The target was coproporphyrinogen III oxidase from Fusobacterium, possibly a single domain of it.

Target sequence: MLKHDFGIIGEKKEVFLEDNLILYMIDSFEWIKTLSGLEENVEKYGLNYHGITYFKGESITKLKNIILHWINIFSLGEDVIELRGMYYINSGKHSYGKYKKKYLIESLEKLVILCEKAEKENKIIKHWGI

Starting nanobody, numbered sequentially along the chain: QVQLQESGGGLVQPGGSLRLSCAASGSISSFDRLGWYRQPPGKQREWVATISSDGSLDYADSVKGRFAISRDNAKNTVYLQMNDLKPEDTAVYYCNARRYKAMSWGQGTQVTVSS

All structures and binding outcomes described here were computed, and none was measured.

The first mutant carried S104N in the nanobody's CDR3, where the serine packed against target I89 and hydrogen-bonded to target N90. It underperformed the starting design in silico, and the change was dropped. The model could not place this mutant reliably, so there were no new contacts to explain the loss.

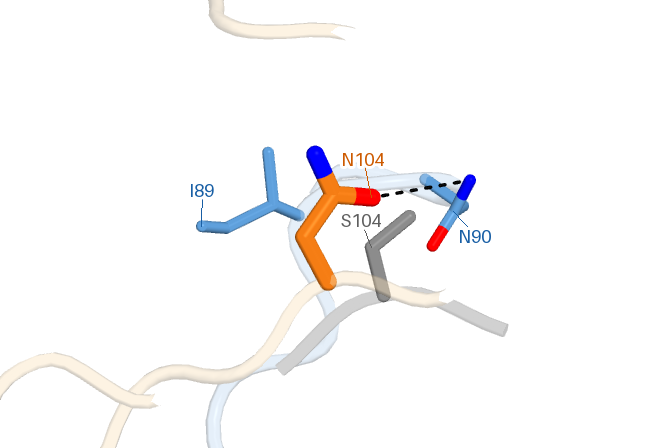
S104N is shown beside target I89 and N90, with the old side chain in gray, the new one in orange and target residues in blue. Only one of the repeated predictions is pictured each time, with dashes for its possible hydrogen bonds; the description keeps to bonds found in a majority of the models.

Y100N replaced a CDR3 tyrosine that both lay against and hydrogen-bonded to D27, on a target helix. The change was predicted to be deleterious, and the starting design remained the current lead. No dependable binding pose emerged. Asparagine can form hydrogen bonds but lacks tyrosine's reach and broad ring, which may have mattered here.

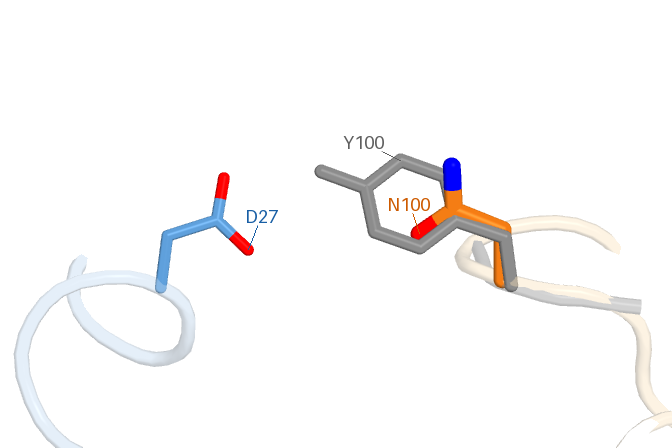
Y100N is shown with target D27.

R98M, also in CDR3, removed an arginine that rested on target loop residues Y49 and H50. This mutant outperformed the starting design in silico and became the current lead. The methionine kept the contact with Y49 and traded H50 for M86, on a target strand. A flexible, uncharged side chain probably suited these largely nonpolar neighbors better than a charged one.

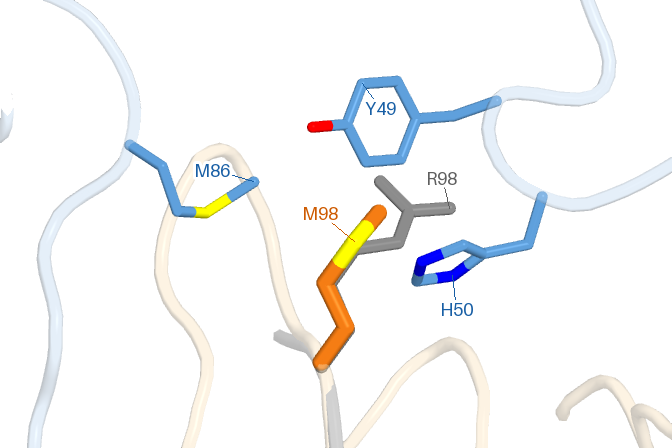
R98M is shown with target Y49, H50 and M86.

The next mutant combined R33H in CDR1, D54F in CDR2 and Y100R in CDR3. In the current lead, R33 grazed target L47, N48 and H50, D54 had no consistent partner, and Y100 engaged target D27. By the model, the combination was less likely to bind, and it was set aside. H33 only brushed target N48 and Y49, F54 packed on target K44, and R100 formed a salt bridge with D27, while the nanobody's F31 lost its contact with target I89. A new salt bridge thus did not ensure a better design, although no single change could be blamed.

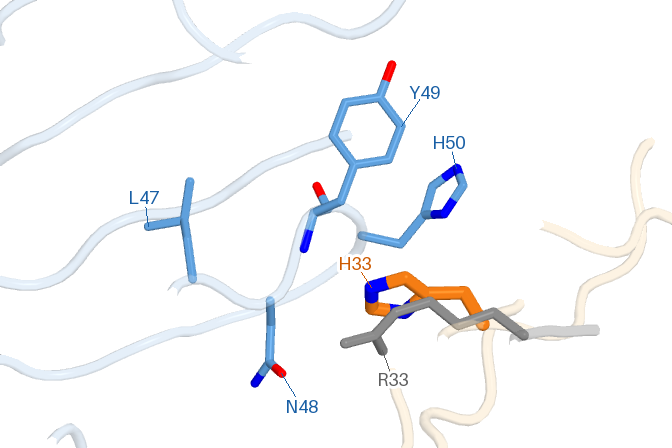
R33H is shown with target L47, N48, Y49 and H50.

Y100G removed the entire side chain that lay against target D27 and hydrogen-bonded to it. The change was predicted to destabilize the complex severely and was not kept. The binding pose became uncertain. Besides giving up the D27 contact, glycine allows more backbone freedom and may have loosened CDR3.

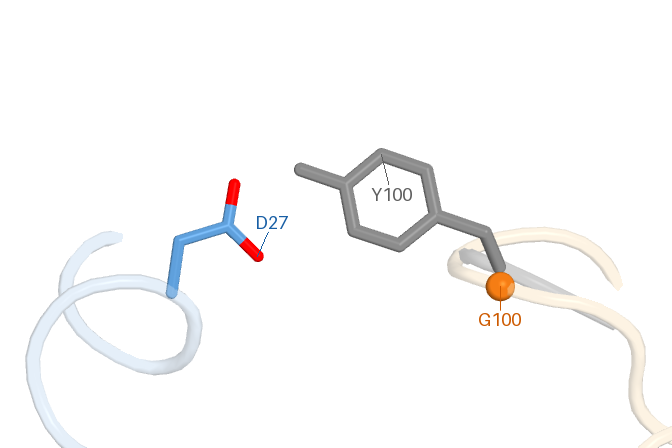
Y100G is shown with target D27.

S56T in CDR2 was then paired with Y100D and S104T. S56 had only skimmed target K44, whereas Y100 held target D27 and S104 held target I89 and N90. The mutant underperformed the current lead in silico and was discarded. T56 packed on K44 and T104 preserved the serine's contacts, but D100 had no lasting partner, plausibly because it and D27 were both negatively charged. Elsewhere, nanobody W47 and T50 gained hydrogen bonds to the backbone of target H50, and nanobody D61 gained a salt bridge with target K126. Against those gains, nanobody F31 lost its packing on I89, and nanobody K101 lost its hydrogen bond to the backbone of target L23. The contributions of the three changes could not be separated.

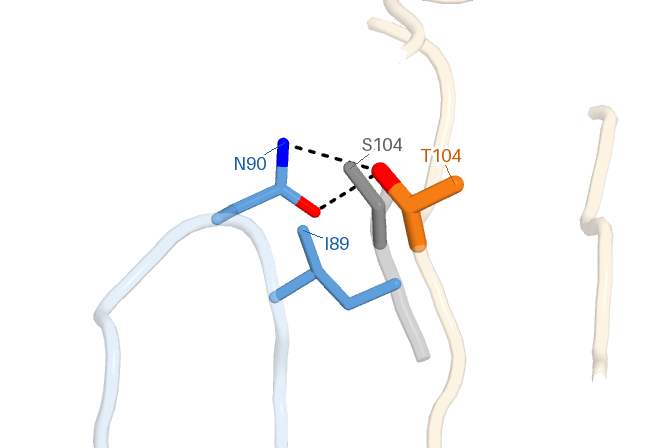
S104T is shown with target I89 and N90.

Another mutant altered CDR3 with R99P, Y100N and S104R. R99 had lightly touched target I89, Y100 had engaged target D27, and S104 had contacted I89 and target N90. Together the changes were expected to reduce affinity sharply, so the current lead stood. The model found no convincing pose. Y100N had already fared poorly alone, and proline may have further constrained the loop, but each change's share was unknown.

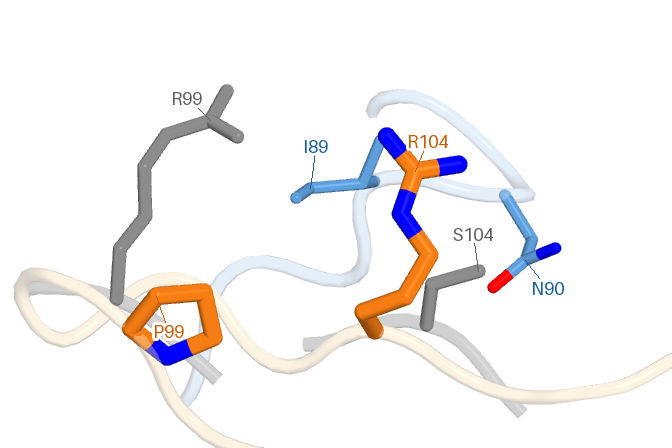
S104R and R99P are shown with target I89 and N90.

M98I exchanged one hydrophobic residue for another at the position that packed on target Y49 and M86. It was predicted to be strongly deleterious, and methionine stayed. With no reliable pose, the reason could only be inferred. Isoleucine is shorter and branches next to the backbone, whereas methionine and the original arginine both extend on flexible chains. Shape appeared to matter here as well as hydrophobicity.

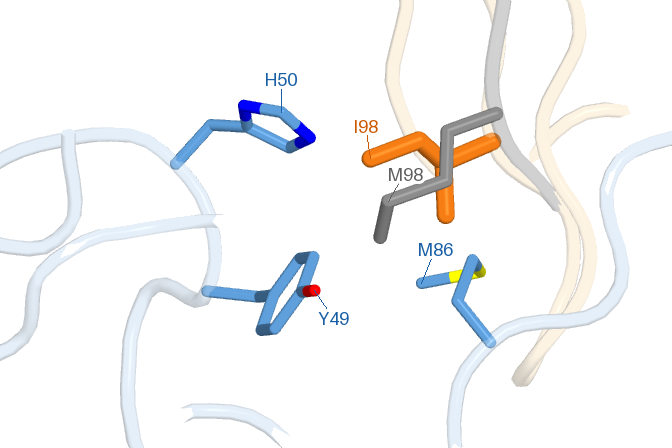
M98I is shown with target Y49, H50 and M86.

S56K, K101Y and S104V were introduced together. S56 made glancing contact with target K44, and S104 met target I89 and N90. K101, in CDR3, packed on target L23, hydrogen-bonded to its backbone, and paired backbone to backbone with target Y87. This mutant was far less likely to bind, by the model, and was rejected. Its position on the target was unresolved. Losing the lysine's bond to L23, placing a positive charge near K44 and removing the hydroxyl beside N90 were all possible causes.

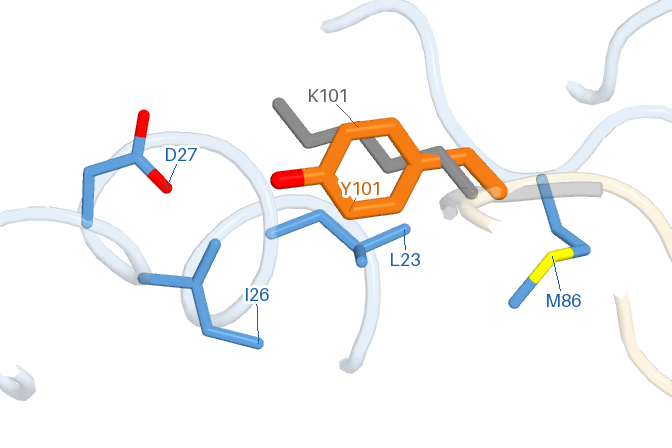
K101Y is shown with target L23, I26, D27 and M86.

N96Y enlarged a residue at the start of CDR3 that had scarcely reached target H50. The change was predicted to stabilize the complex, and this mutant, which retained R98M, became the current lead. The tyrosine packed against H50. Its ring probably filled space that asparagine had left open and gave the histidine a broad surface to rest on.

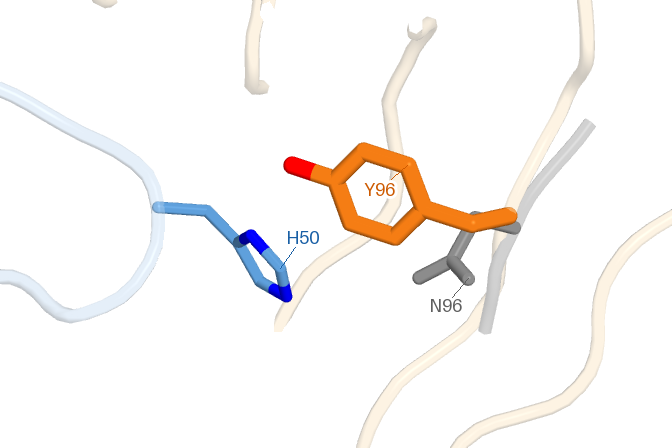
N96Y is shown with target H50.

D58Q altered a CDR2 aspartate that hydrogen-bonded to the backbone of target I52. It was predicted to be neutral, and the current lead was retained. Glutamine kept that bond and added packing on target G51, but nanobody S56 lost a hydrogen bond to target K44. The gain and the loss may have offset each other.

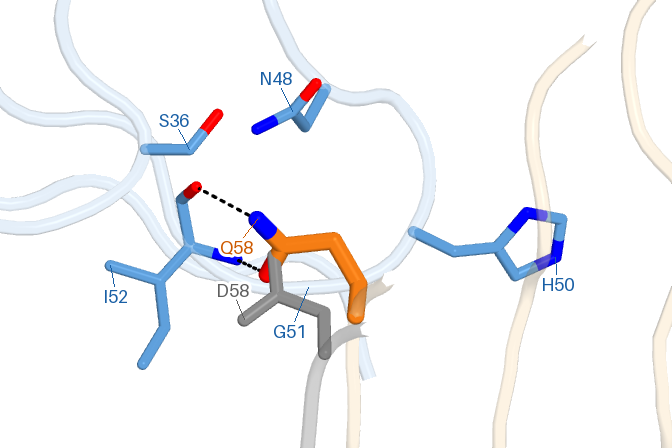
D58Q is shown with target S36, N48, H50, G51 and I52.

M103W put a bulky ring system in place of a CDR3 methionine that packed on target H50, M86 and Y88 and made backbone hydrogen bonds with target Y87 and I89. The mutant underperformed badly in silico and was dropped. No trustworthy pose was obtained. Tryptophan may have been too large and rigid for this space, disturbing the backbone pairing along with the side-chain packing.

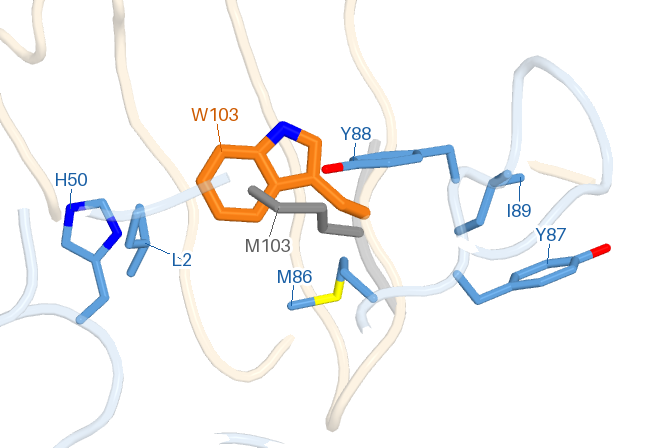
M103W is shown with target L2, H50, M86, Y87, Y88 and I89.

The next mutant brought together R33S, S52Y and D58Q. R33 hydrogen-bonded to target N48 and packed on target H50, the nanobody's S52 in CDR2 had no regular contact, and D58 bonded to the backbone of target I52. The set was expected to enhance affinity greatly, and all three changes entered the current lead. Y52 packed on N48 and hydrogen-bonded to the backbone of target Y49 and H50. Q58 kept its backbone bond and packed on target G51 and I52. S33 made no steady contact, and nanobody S104 lost its hydrogen bond to target N90. Because D58Q alone had been neutral, a plausible reading was that tyrosine took over the target loop as the arginine vacated it, though this mutant could not divide the credit.

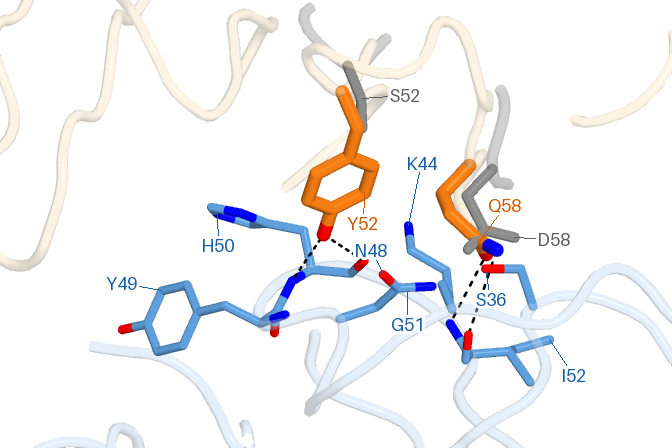
D58Q and S52Y are shown with target S36, K44, N48, Y49, H50, G51 and I52.

Y52E replaced the tyrosine that lay on target N48 and bonded to the backbone of target Y49 and H50. The model judged this mutant less likely to bind, and tyrosine was kept. Glutamate made no persistent contact. It probably lacked the reach and flat surface to engage the loop, and its charged carboxylate could not donate a hydrogen bond as the tyrosine hydroxyl could.

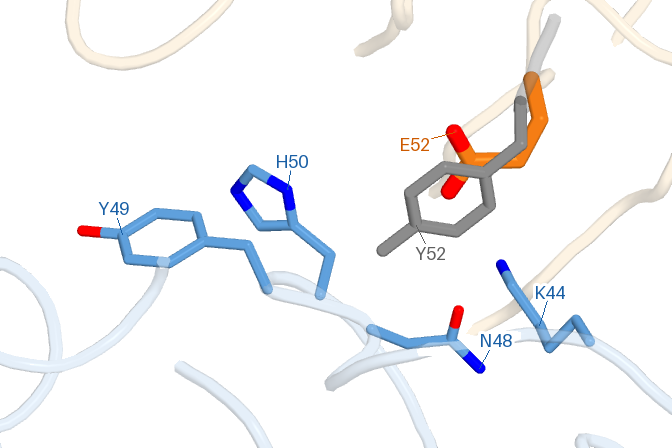
Y52E is shown with target K44, N48, Y49 and H50.

S56A removed the hydroxyl from a CDR2 serine that made only faint contact with target K44. The mutant performed about as well as the current lead in silico and was not adopted. Alanine just brushed target S36 instead. Neither small residue seemed to contribute much at this edge of the interface.

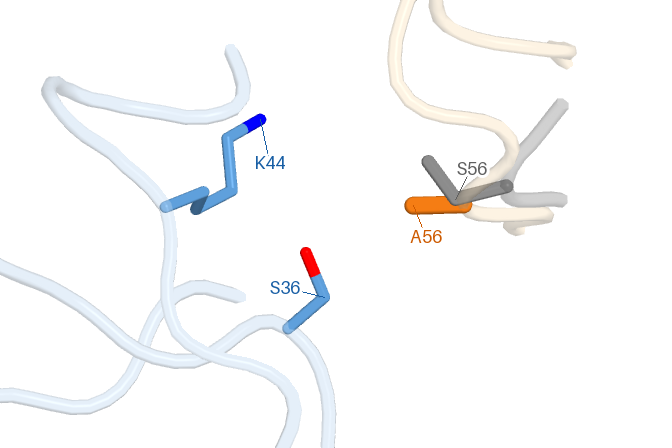
S56A is shown with target S36 and K44.

S104E placed a negative charge where the serine now only grazed target I89 and N90. It was expected to leave affinity essentially unchanged, so serine remained. Glutamate packed on I89 without any evident benefit. With the hydrogen bond to N90 already gone, this position may have had less to lose than when asparagine was tried.

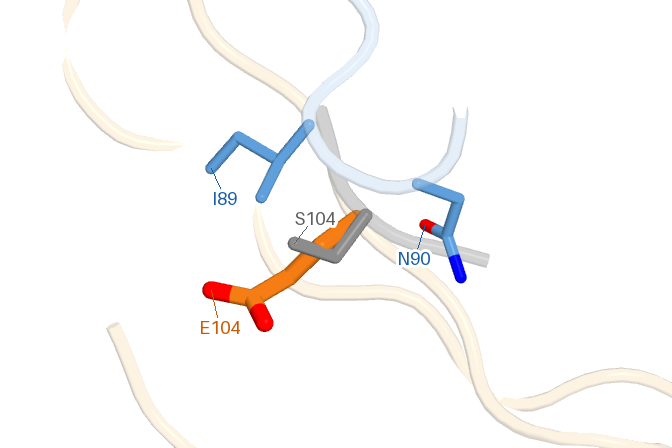
S104E is shown with target I89 and N90.

Y100A shortened the CDR3 tyrosine, which in the current lead no longer had a steady contact with the target. The change was predicted to be neutral and was not carried forward. Alanine likewise found no partner, while the nanobody's framework residue W105 gained packing on target Y88. The earlier losses at position 100 had come while the tyrosine still engaged target D27, suggesting that its value depended on the rest of the interface.

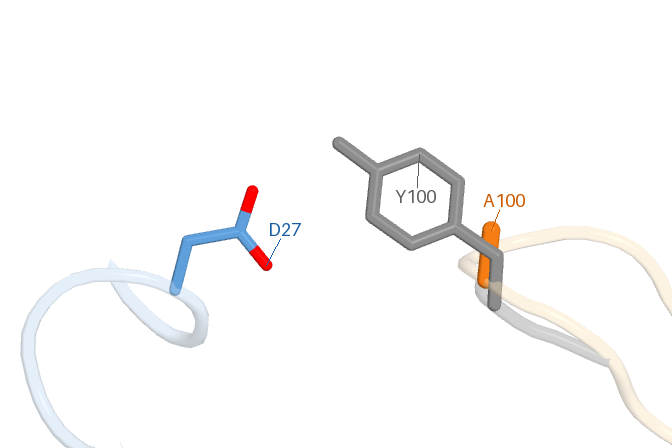
Y100A is shown with target D27.

Y52Q substituted a neutral amide for the ring that packed on target N48 and whose hydroxyl could reach the backbone of target Y49 and H50. The change was predicted to destabilize the complex, and the current lead was unchanged. Glutamine hydrogen-bonded to N48 but reproduced neither the packing nor the backbone bonds, and nanobody D54 lost a salt bridge with target K44. Taken with Y52E, this suggested that polarity alone could not replace tyrosine's size and shape.

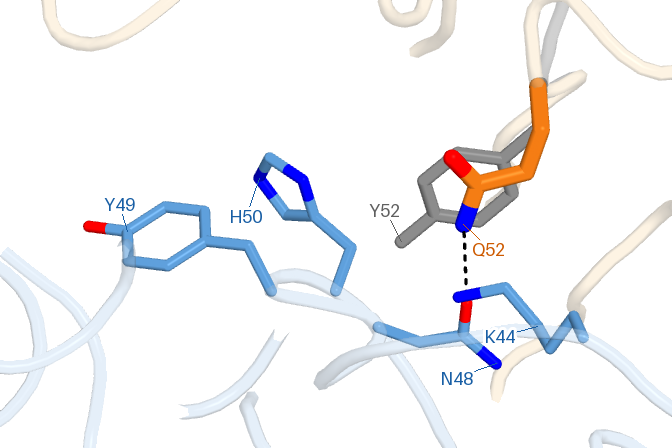
Y52Q is shown with target K44, N48, Y49 and H50.

The best design overall carried R33S, S52Y, D58Q, N96Y and R98M. It far outperformed the starting nanobody in silico, and its interface was modelled with confidence.

Final sequence: QVQLQESGGGLVQPGGSLRLSCAASGSISSFDSLGWYRQPPGKQREWVATIYSDGSLQYADSVKGRFAISRDNAKNTVYLQMNDLKPEDTAVYYCYAMRYKAMSWGQGTQVTVSS

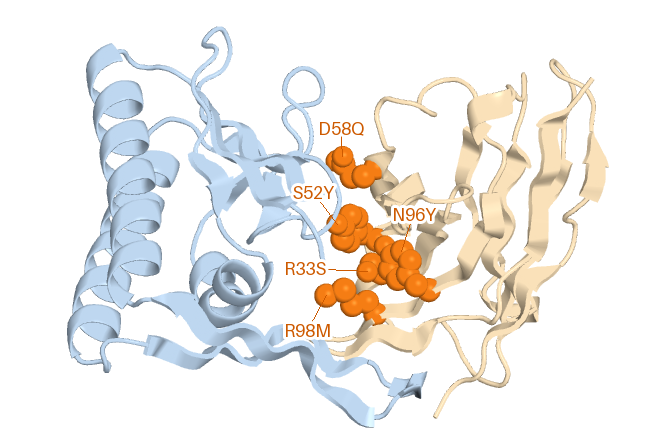
The whole final complex is shown with the target in pale blue, the nanobody in pale orange and the side chains that differ from the start as orange spheres.

The predictions favored a binder that surrounded the target's N48 to G51 loop with aromatic residues. Nanobody Y37 and Y96 each packed on and hydrogen-bonded to target H50, nanobody W47 covered target H50, G51 and I130, and nanobody Y52 engaged target N48 and the loop backbone. Beside them, nanobody Q58 bonded to the backbone of target I52, and nanobody D54 paired with target K44.

Along the target's M86 to N90 stretch, the predictions favored backbone pairing supported by flexible hydrophobic side chains. Nanobody K101 and M103 supplied the pairing, with K101 also reaching the backbone of target L23. Nanobody A102 packed on target Y87 and I89, nanobody W105 met target N90, and the methionines at 98 and 103 lay against target Y49, M86 and Y88.

The model disfavored branching at nanobody position 98, a bulky ring at 103, and glutamate or glutamine in place of tyrosine at 52. Positions 56, 100 and 104 each tolerated a substitution in the best design, but replacing Y100 or S104 alone had been costly while they still hydrogen-bonded to the target, so that freedom applied only once those bonds were gone.